# Antibody Fv variants against 2-oxoglutarate ferredoxin oxidoreductase subunit delta

The starting design was a 232-residue antibody Fv that sat across helices, loops and a strand of its target, the delta subunit of 2-oxoglutarate ferredoxin oxidoreductase from Actinomycetota. All structures and changes in binding described here were predicted by computation, and none was measured.

Target sequence: MAATDPTDHTDTAAGRVSRGTLVIDTERCKGCELCIAACPPSVLEMSAEVNEMGYRFPVLHVGCTGCTACQMVCPDYVFDVYRFKKERPAGEASA

Starting design: VH: EVQLVQSGAEVKKPGESLKISCKGSGYDVTKYFLGWVRQMPGKGLEWMGLIILRVSHAEYSPSFQGQVTISADKSITTAYLQWSSLKASDTAMYYCARDNHELGNAYDSWGQGTLVTVSS VL: DIVMTQTPLSSPVTLGQPASISCRSSQSTNAGYLVDLVSWLQQRPGQPPRLLIYEADYRFSGVPDRFSGSGAGTDFTLKISRVEAEDVGVYYCMQSYKGPRTFGGGTKVEIK

Predicted complex (target, then binder):
């Protein structure tokens, strides 16, 4: 039952799969890079440009899982995290 | 198979220090968080905090901030919950649990619990 | 912190009859069309908790289909369609959306 799975029939349709996304308030960022280190799928990197305060800020690539690690470690409240609803697999009851 | 194995029961006196452990196996421990939960005798579940094992970053419930330390070993396969000076009110069952972001950060695997008894 | 309020505190149920447990959060556990980050746990006497339902309404692997979750926003329900003897225990809701994780106070299900 409910593995997250097959299970995931959605994974391959998009080529790369994101289960979540971020709204990034880049102007609050002070460039500490803690979020880069914390991101399990490694889908954050620092920007080439700087914000109004002169700091580089995170940029999100495909593959976010919505885990909230970046939000937890961020001292400047840069991230809001959102997760996409998965289609429930037929027959998912128990494993 | 995901398993969390906790250290054994402890009987302590007030003022003593204690460090209990939770070892994860059967999955890539670095991809998940680990939470600590207290259950006082006859009471409900209380969230104490968690650790993001990948970076050894701990977050605490406001009720437990400054009261305990959550940490992990260098291999990041074992997490710890630690008191510098136990009180009788710390008598409780302590669980670790895997915080699974793929399931909306539900706690999908639980340790067997560590009973801590603090009495004079 | 998001407060999770469970009702009832105790739910004595005749074997084979349904049970329904409610959980209300002090603020929304989603943002529009996103999932609600509420889960349900079962703790049988003398055992650690186990996960039943995640993201409000998905049944976890190995959980019997008599357990179902529903709800959105601030109001969530766990239902057991026909209570069996093995379902005796305490049930907790938990939110994992914002701030520290928080549990409801628990609902004891028992056979009367």
């Amino acid at each position: 039952m409910a593995a997250t799975d097959p299970t995931d029939h959605t994974d391959t349709a998009a080529g790369r799969v994101s289960r979540g996304t971020l709204v990034i308030d880049t102007e609050r960022c002070k460039g500490c890079e803690l979020c880069i280190a914390a991101c399990p799928p490694s889908v954050l990197e620092m920007s080439a440009e700087v914000n109004e305060m002169g700091y580089r800020f995170p940029v999100l690539h495909v593959g976010c899982t919505g885990c909230t690690a970046c939000q937890m470690v961020c001292p400047d409240y840069v991230f809001d995290v959102y997760r996409f609803k998965k289609e429930r697999p037929a027959g998912e009851a128990s494993a | 198979e995901v398993q969390l194995v906790q250290s054994g029961a402890e009987v302590k006196k007030p003022g003593e220090s204690l460090k209990i452990s939770c070892k994860g196996s059967g999955y890539d421990v670095t991809k998940y968080f680990l939470g600590w939960v207290r259950q006082m005798p006859g009471k409900g579940l209380e969230w104490m905090g968690l650790i993001i094992l990948r970076v050894s970053h701990a977050e605490y419930s406001p009720s437990f901030q400054g009261q305990v330390t959550i940490s992990a070993d260098k291999s990041i396969t074992t997490a710890y919950l630690q008191w510098s000076s136990l009180k009788a009110s710390d008598t409780a069952m302590y669980y670790c649990a895997r915080d699974n972001h793929e399931l909306g950060n539900a706690y999908d695997s639980w340790g067997q619990g560590t009973l801590v008894t603090v009495s004079s | 912190d998001i407060v999770m309020t469970q009702t009832p505190l105790s739910s004595p149920v005749t074997l084979g009859q349904p049970a329904s447990i409610s959980c209300r959060s002090s603020q929304s556990t989603n943002a529009g069309y996103l999932v609600d980050l509420v889960s349900w746990l079962q703790q049988r006497p003398g055992q650690p908790p186990r996960l039943l339902i995640y993201e409000a309404d998905y049944r976890f692997s190995g959980v019997p289909d008599r357990f179902s979750g529903s709800g959105a926003g601030t109001d969530f329900t766990l239902k057991i369609s026909r209570v069996e003897a093995e379902d005796v225990g305490v049930y907790y809701c938990m939110q994992s959306y914002k701030g520290p994780r928080t549990f409801g106070g628990g609902t004891k299900v028992e056979i009367k």

Binder residues carry a VH or VL label, and unlabelled residues belong to the target. Numbering runs sequentially along each chain and follows no antibody scheme.

VH covered the helical part of the site. VH F33, VH L50, VH I52 and VH E59 gathered around target M72, with VH H57 against V73. VH R54 and VH V55 met the stretch from A37 to S42, while in CDR-H3, VH H101 hydrogen-bonded to T65 and VH N105 to R83. VL faced the target's C-terminal region, with CDR-L1 along Y82 to K85 and CDR-L2 beside K86 and R88.

Each variant added one mutation to the baseline, meaning the best design up to that point, and was compared with it.

## VL S61W

VL S61, in CDR-L2, only grazed target A95 before it was changed to tryptophan. With VL S61W, the binder was predicted to hold the target just as firmly. The tryptophan found no lasting partner, probably because it lay too far out on the rim to bury its ring. The starting design remained the baseline.

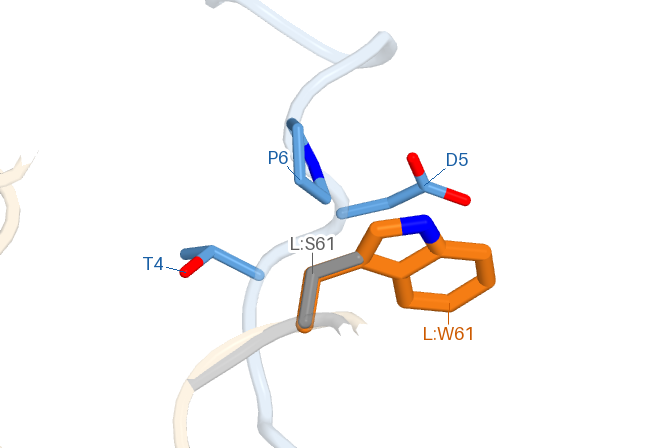
VL S61W with target T4, D5 and P6, the old binder laid onto the new pose, showing the old side chain in gray, the new one in orange and target residues in blue. These views use one predicted model apiece and draw its polar contacts as dashes; the discussion ignores those that don't recur across predictions.

## VL R101E

This mutation reversed the charge of VL R101, a CDR-L3 residue in faint contact with target T68 and M72. In the modelled complex, VL R101E was an affinity-neutral change. The glutamate made no consistent contact, which suggested that neither charge contributed much here. The mutation was not kept.

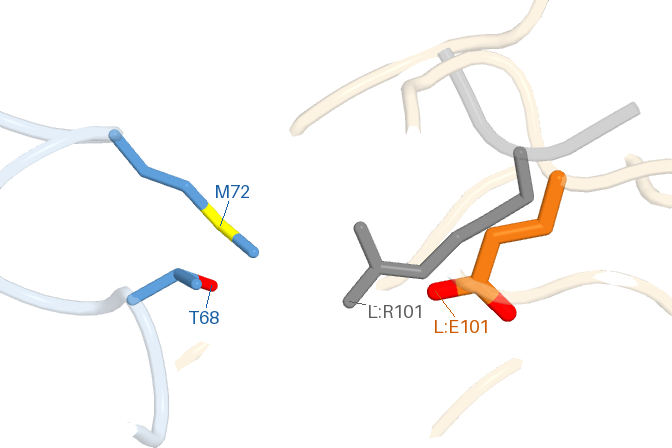
VL R101E, shown with target T68 and M72.

## VH G104T

Threonine replaced VH G104, which brushed target R83 from CDR-H3. In the prediction, VH G104T seemed binding-neutral. The threonine rested against R83 and VL E55 gained a salt bridge to R19, but VL A31 lost its contact with Y82. The gains and the loss may have cancelled, and the baseline stayed as it was.

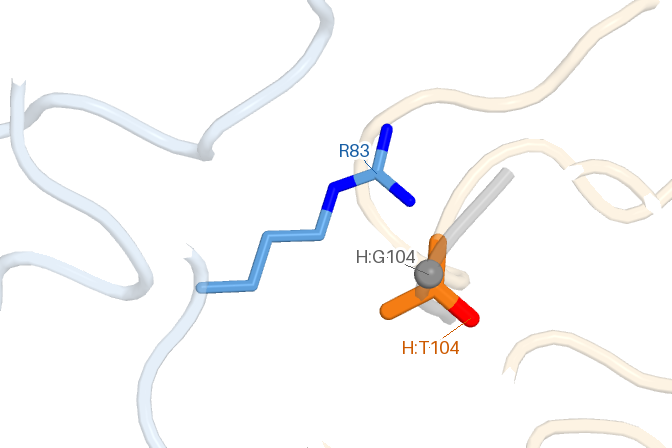
VH G104T, shown with target R83.

## VH E102Y

VH E102, also in CDR-H3, had only marginal contact with target R19 and was changed to tyrosine. For predicted binding to the target, VH E102Y was beneficial, and this variant became the baseline.

The tyrosine lay against T65, and its backbone hydrogen-bonded to R83. The binder shifted on the target, and VH F33 came away from M72. A large, uncharged side chain probably settled against this surface more readily than glutamate, which is costly to remove from water, and so placed the loop backbone within reach of R83.

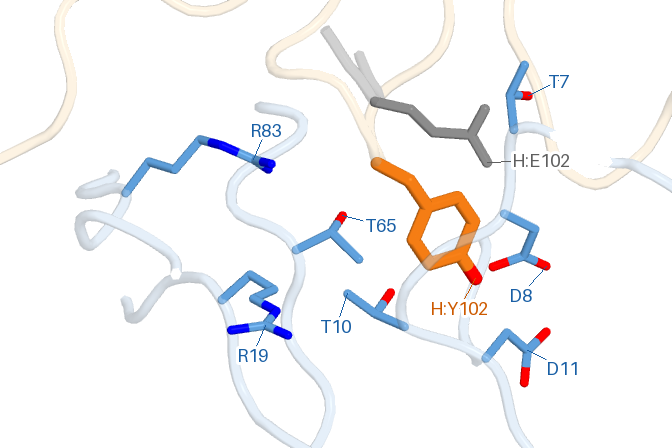
VH E102Y, shown with target residues including D11, R19, T65 and R83.

## VH R98S

VH R98, at the base of CDR-H3, had no sustained contact with the target and was changed to serine. Predicted binding strength for the VH R98S variant seemed lower than for the baseline, so the arginine stayed.

Serine did not engage the target either, but the pose moved. VH R54 gained hydrogen bonds to S42 and the C39 backbone while losing its packing against A38 and C39. Direct contacts did not explain the result, though the arginine may have helped shape CDR-H3 from within the antibody.

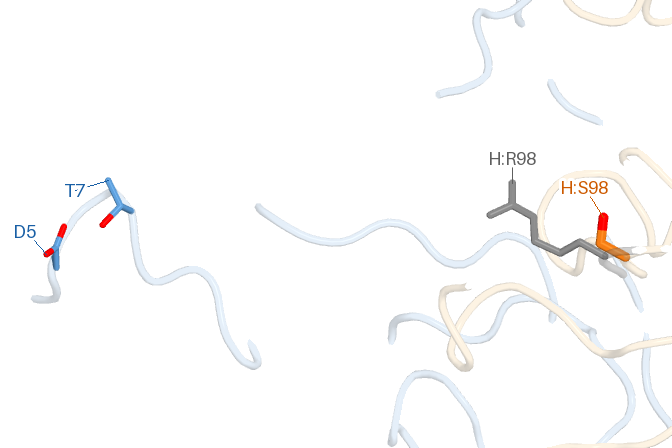
VH R98S, shown with target D5 and T7.

## VL L34D

Aspartate replaced VL L34, a CDR-L1 residue that lay across target Y82, R83 and F84. With VL L34D, the binder was predicted to hold the target more firmly, and the mutation joined VH E102Y in the baseline.

The aspartate itself only skimmed K85, and the new contacts came from other residues. VL A31 formed a backbone-to-backbone hydrogen bond with R83, VL Y33 met F84, and VL E55 made a salt bridge to R19. Removing the leucine may have let CDR-L1 settle along the target strand, and a negative charge plausibly suited a segment rich in arginine and lysine.

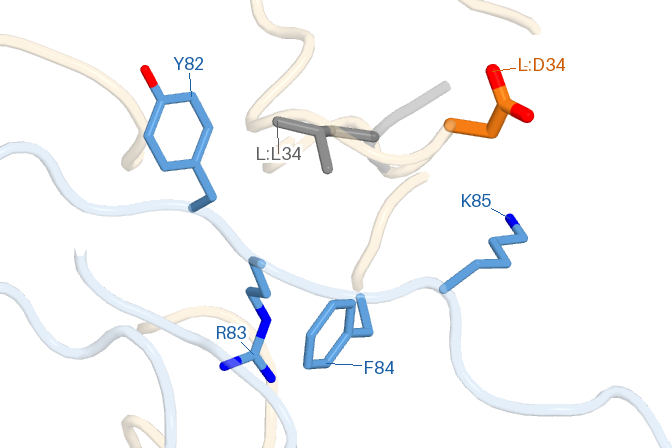
VL L34D, shown with target Y82, R83, F84 and K85.

## VH Y102L

Leucine replaced VH Y102, which in this baseline touched target T65 and hydrogen-bonded to D11 through its side chain and to R83 through its backbone. For the computed complex, VH Y102L was an affinity-neutral change. Leucine kept only the backbone bond to R83, suggesting that the aromatic ring and its contacts with D11 and T65 were dispensable. The baseline retained tyrosine.

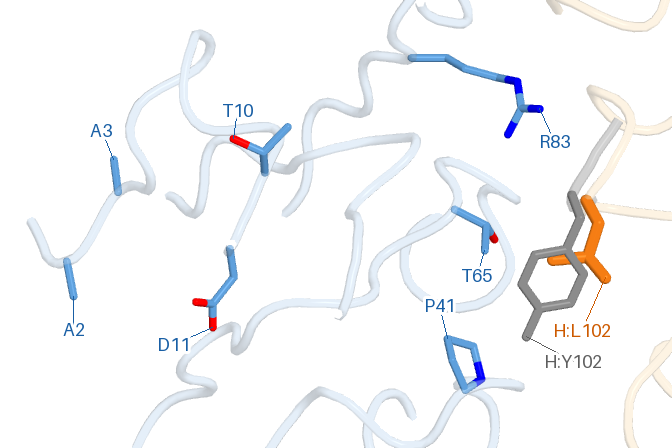
VH Y102L, shown with target residues including D11, P41, T65 and R83.

## VL Y33F

This mutation removed the hydroxyl from VL Y33, whose ring sat against target Y82 and F84. As modelled, VL Y33F seemed binding-neutral. Phenylalanine met the same aromatic residues, so the hydroxyl appeared to add little to this CDR-L1 contact. Tyrosine was carried forward.

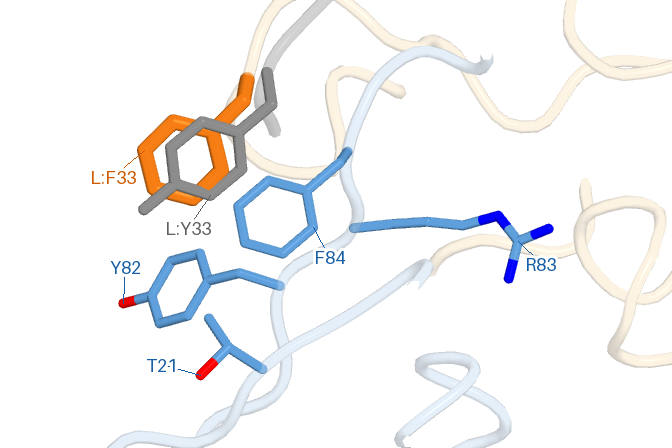
VL Y33F, shown with target T21, Y82, R83 and F84.

## VH R54G

Glycine replaced VH R54 in CDR-H2. The arginine had stretched along target A38, C39 and P40, hydrogen-bonding to S42 and to the backbone of A37 and P40. For predicted binding, VH R54G was harmful, and it was dropped.

Glycine kept none of these contacts, and the return of VH F33 to M72 did not compensate. Arginine probably suited this spot because its long stem could lie along the surface while its guanidinium group donated hydrogen bonds to exposed carbonyls at the end of a helix.

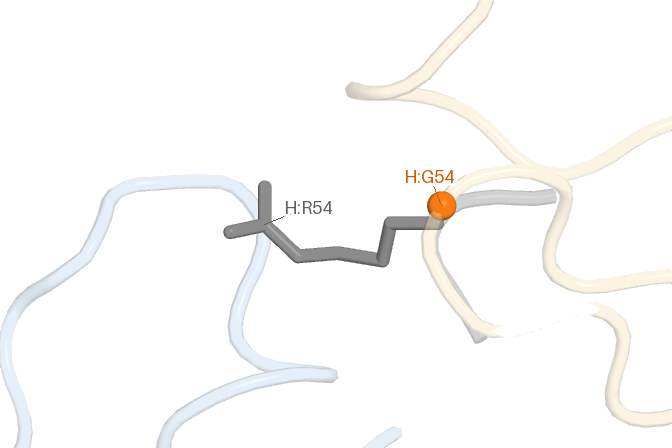
VH R54G with the old binder laid onto the new pose and no target residue near enough to be drawn.

## VL V35E

VL V35, in CDR-L1, nestled against target R83, F84 and K85 and was changed to glutamate. Computed binding strength for the VL V35E variant seemed lower than for the baseline, which kept its valine.

The glutamate lay against K85 and K86 and hydrogen-bonded to the K86 backbone. The pose shifted and VH Y102 gained contact with R19, but the backbone bond from VL A31 to R83, the packing of VL Y33 against F84 and the VL E55 salt bridge to R19 all disappeared. A compact nonpolar residue probably kept the loop aligned with the strand, whereas glutamate drew it toward the lysines. The charge that was favored at VL position 34 did not suit the next position along.

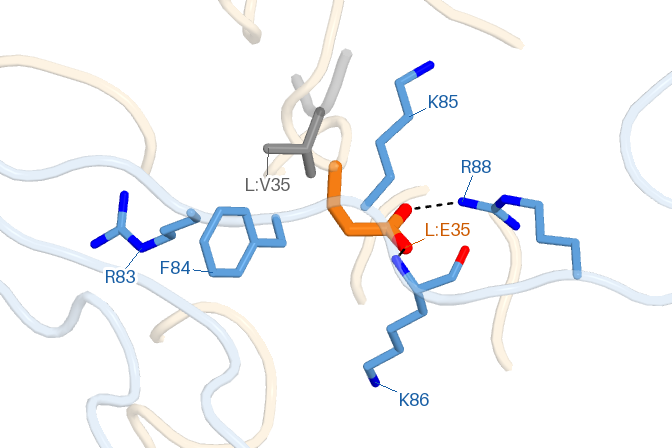
VL V35E, shown with target R83, F84, K85, K86 and R88.

## VL Y33L

Leucine took the place of VL Y33, the ring in contact with target Y82 and F84. With VL Y33L, the binder was predicted to hold the target less firmly, and the baseline was unchanged.

Leucine made only glancing contact with R83 and K85, and VH Y102 lost its backbone hydrogen bond to R83. Since phenylalanine had been tolerated, the likely requirement was a broad aromatic face able to reach the target's rings. Hydrophobicity alone did not appear to be enough.

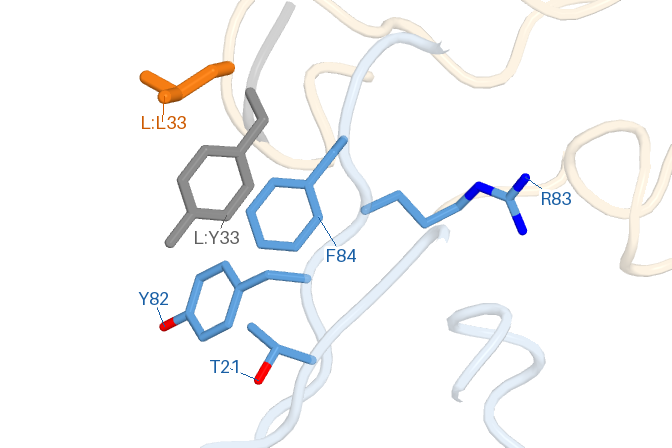
VL Y33L, shown with target T21, Y82, R83 and F84.

## VH Y102G

This mutation removed the side chain of VH Y102, the residue that contacted target D11 and T65 and bonded to R83 through its backbone. In the modelled complex, VH Y102G was an affinity-reducing change, so tyrosine stayed.

Glycine scarcely reached R19 and R83, and both the backbone bond and the VL E55 salt bridge to R19 were lost. Tyrosine and leucine had supported that backbone bond, while glutamate and glycine had not. This pattern suggested that a bulky, uncharged side chain held the main chain in position.

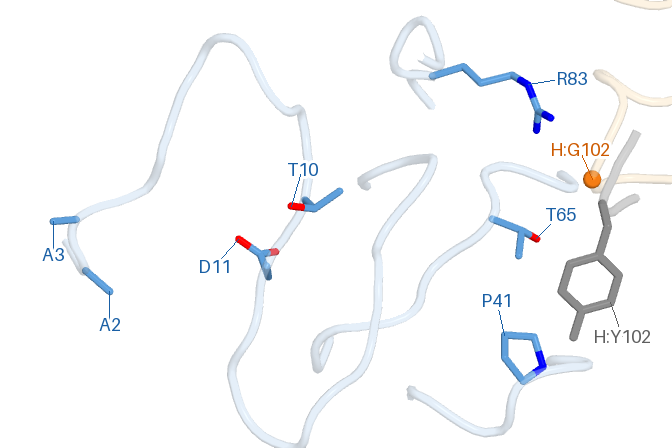
VH Y102G, shown with target residues including D11, P41, T65 and R83.

## VL G99L

VL G99, in CDR-L3, had no regular partner on the target and was changed to leucine. In the prediction, VL G99L seemed to help binding, and it was added to the baseline.

The leucine reached M72, already bordered by several VH residues, while VL L37 lost contact with R83. Methionine is flexible and nonpolar, and the likely gain came from burying it more fully where glycine had offered no side chain.

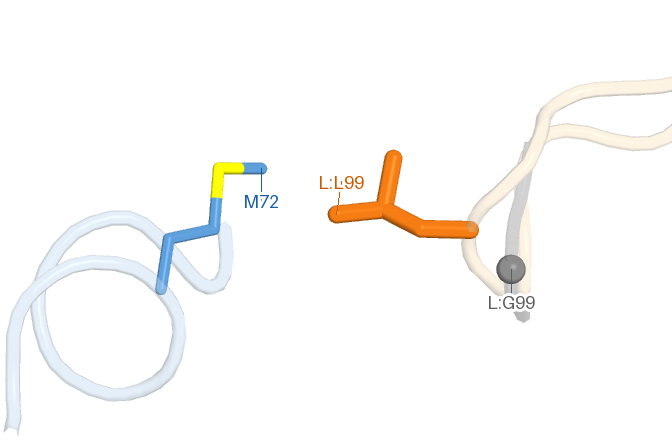
VL G99L, shown with target M72.

## VL A31T

Threonine replaced VL A31, the CDR-L1 residue whose backbone paired with that of target R83. For predicted binding to the target, VL A31T was harmful, and alanine was retained.

The threonine touched Y82 and R83 and hydrogen-bonded to the R83 backbone, but the bond between the two main chains was gone. Its branched side chain may have prevented the close approach that alanine allowed, at a cost the added contacts did not repay.

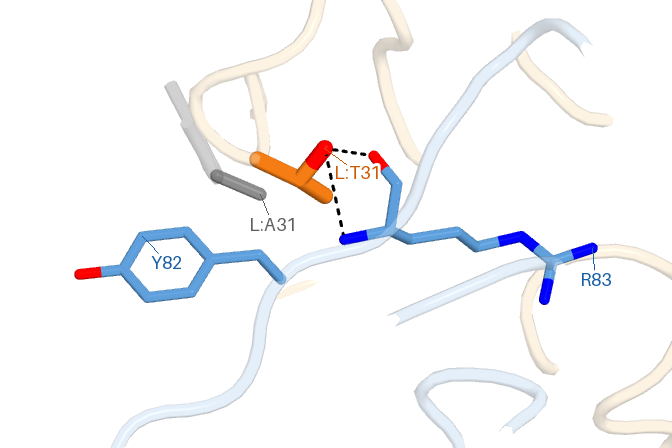
VL A31T, shown with target Y82 and R83.

## VL Y58L

Leucine replaced VL Y58 in CDR-L2, which lay along target K85 and K86 and hydrogen-bonded to the K86 backbone. Predicted binding strength for the VL Y58L variant seemed level with the baseline. Leucine kept only a light touch on K85, while the backbone of VL E55 gained a hydrogen bond to that lysine. The new bond may have offset the loss, or the tyrosine's contacts may have mattered little. The mutation was not adopted.

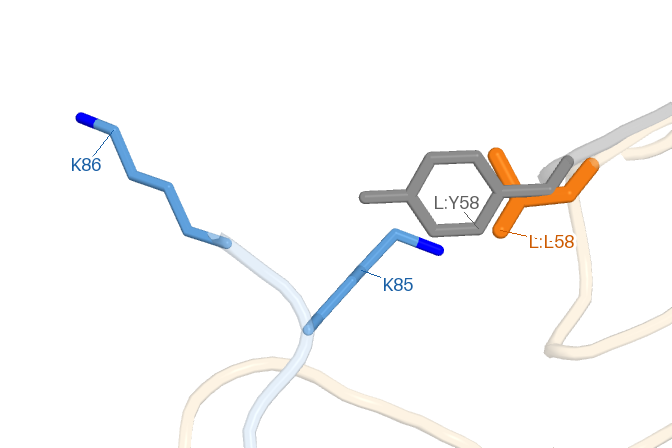
VL Y58L, shown with target K85 and K86.

## VH E102Y with VL L34D/G99L

The best design in the series combined VH E102Y with VL L34D/G99L. Its predicted binding was far better than that of the starting design, and its interface was modelled with confidence.

Final design: VH: EVQLVQSGAEVKKPGESLKISCKGSGYDVTKYFLGWVRQMPGKGLEWMGLIILRVSHAEYSPSFQGQVTISADKSITTAYLQWSSLKASDTAMYYCARDNHYLGNAYDSWGQGTLVTVSS VL: DIVMTQTPLSSPVTLGQPASISCRSSQSTNAGYDVDLVSWLQQRPGQPPRLLIYEADYRFSGVPDRFSGSGAGTDFTLKISRVEAEDVGVYYCMQSYKLPRTFGGGTKVEIK

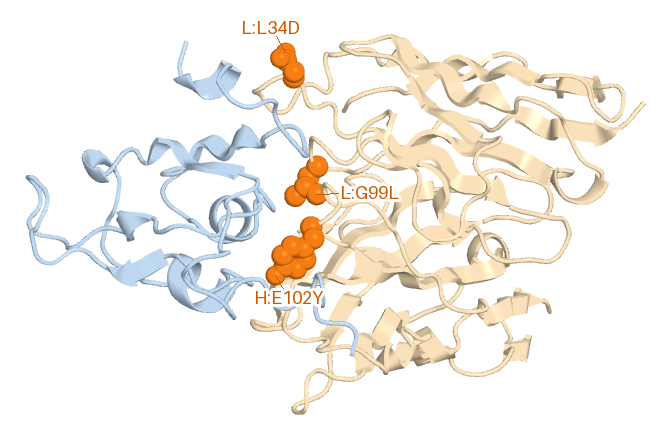
The whole final complex, with the target in pale blue, the binder in pale orange and the side chains changed by VH E102Y and VL L34D/G99L as orange spheres.

## What the target wanted from a binder

Along target Y82 to K85, the predictions favored a close fit with backbone hydrogen bonds to R83. That meant a small residue at VL 31, an aromatic ring at VL 33, aspartate over leucine at VL 34, a compact nonpolar residue at VL 35 and a bulky, uncharged one at VH 102. Acidic residues complemented this basic region in the final model, where VL E55 paired with R19 and R83 and VL D57 with K85, although neither position was varied.

On the helical side, the predictions favored more nonpolar cover for M72, with leucine at VL 99 joining VH F33, VH L50 and VH I52. They also favored keeping arginine at VH 54, where it bonded to the target backbone, and at VH 98, where its role appeared to be indirect.

The changes to avoid, by these predictions, were glycine at VH 54 or VH 102, serine at VH 98, threonine at VL 31, leucine at VL 33 and glutamate at VL 35. The mutations tried at VL 58, VL 61, VL 101 and VH 104 made little predicted difference. Added side-chain contacts were not favored when they came at the expense of the backbone pairing with target R83.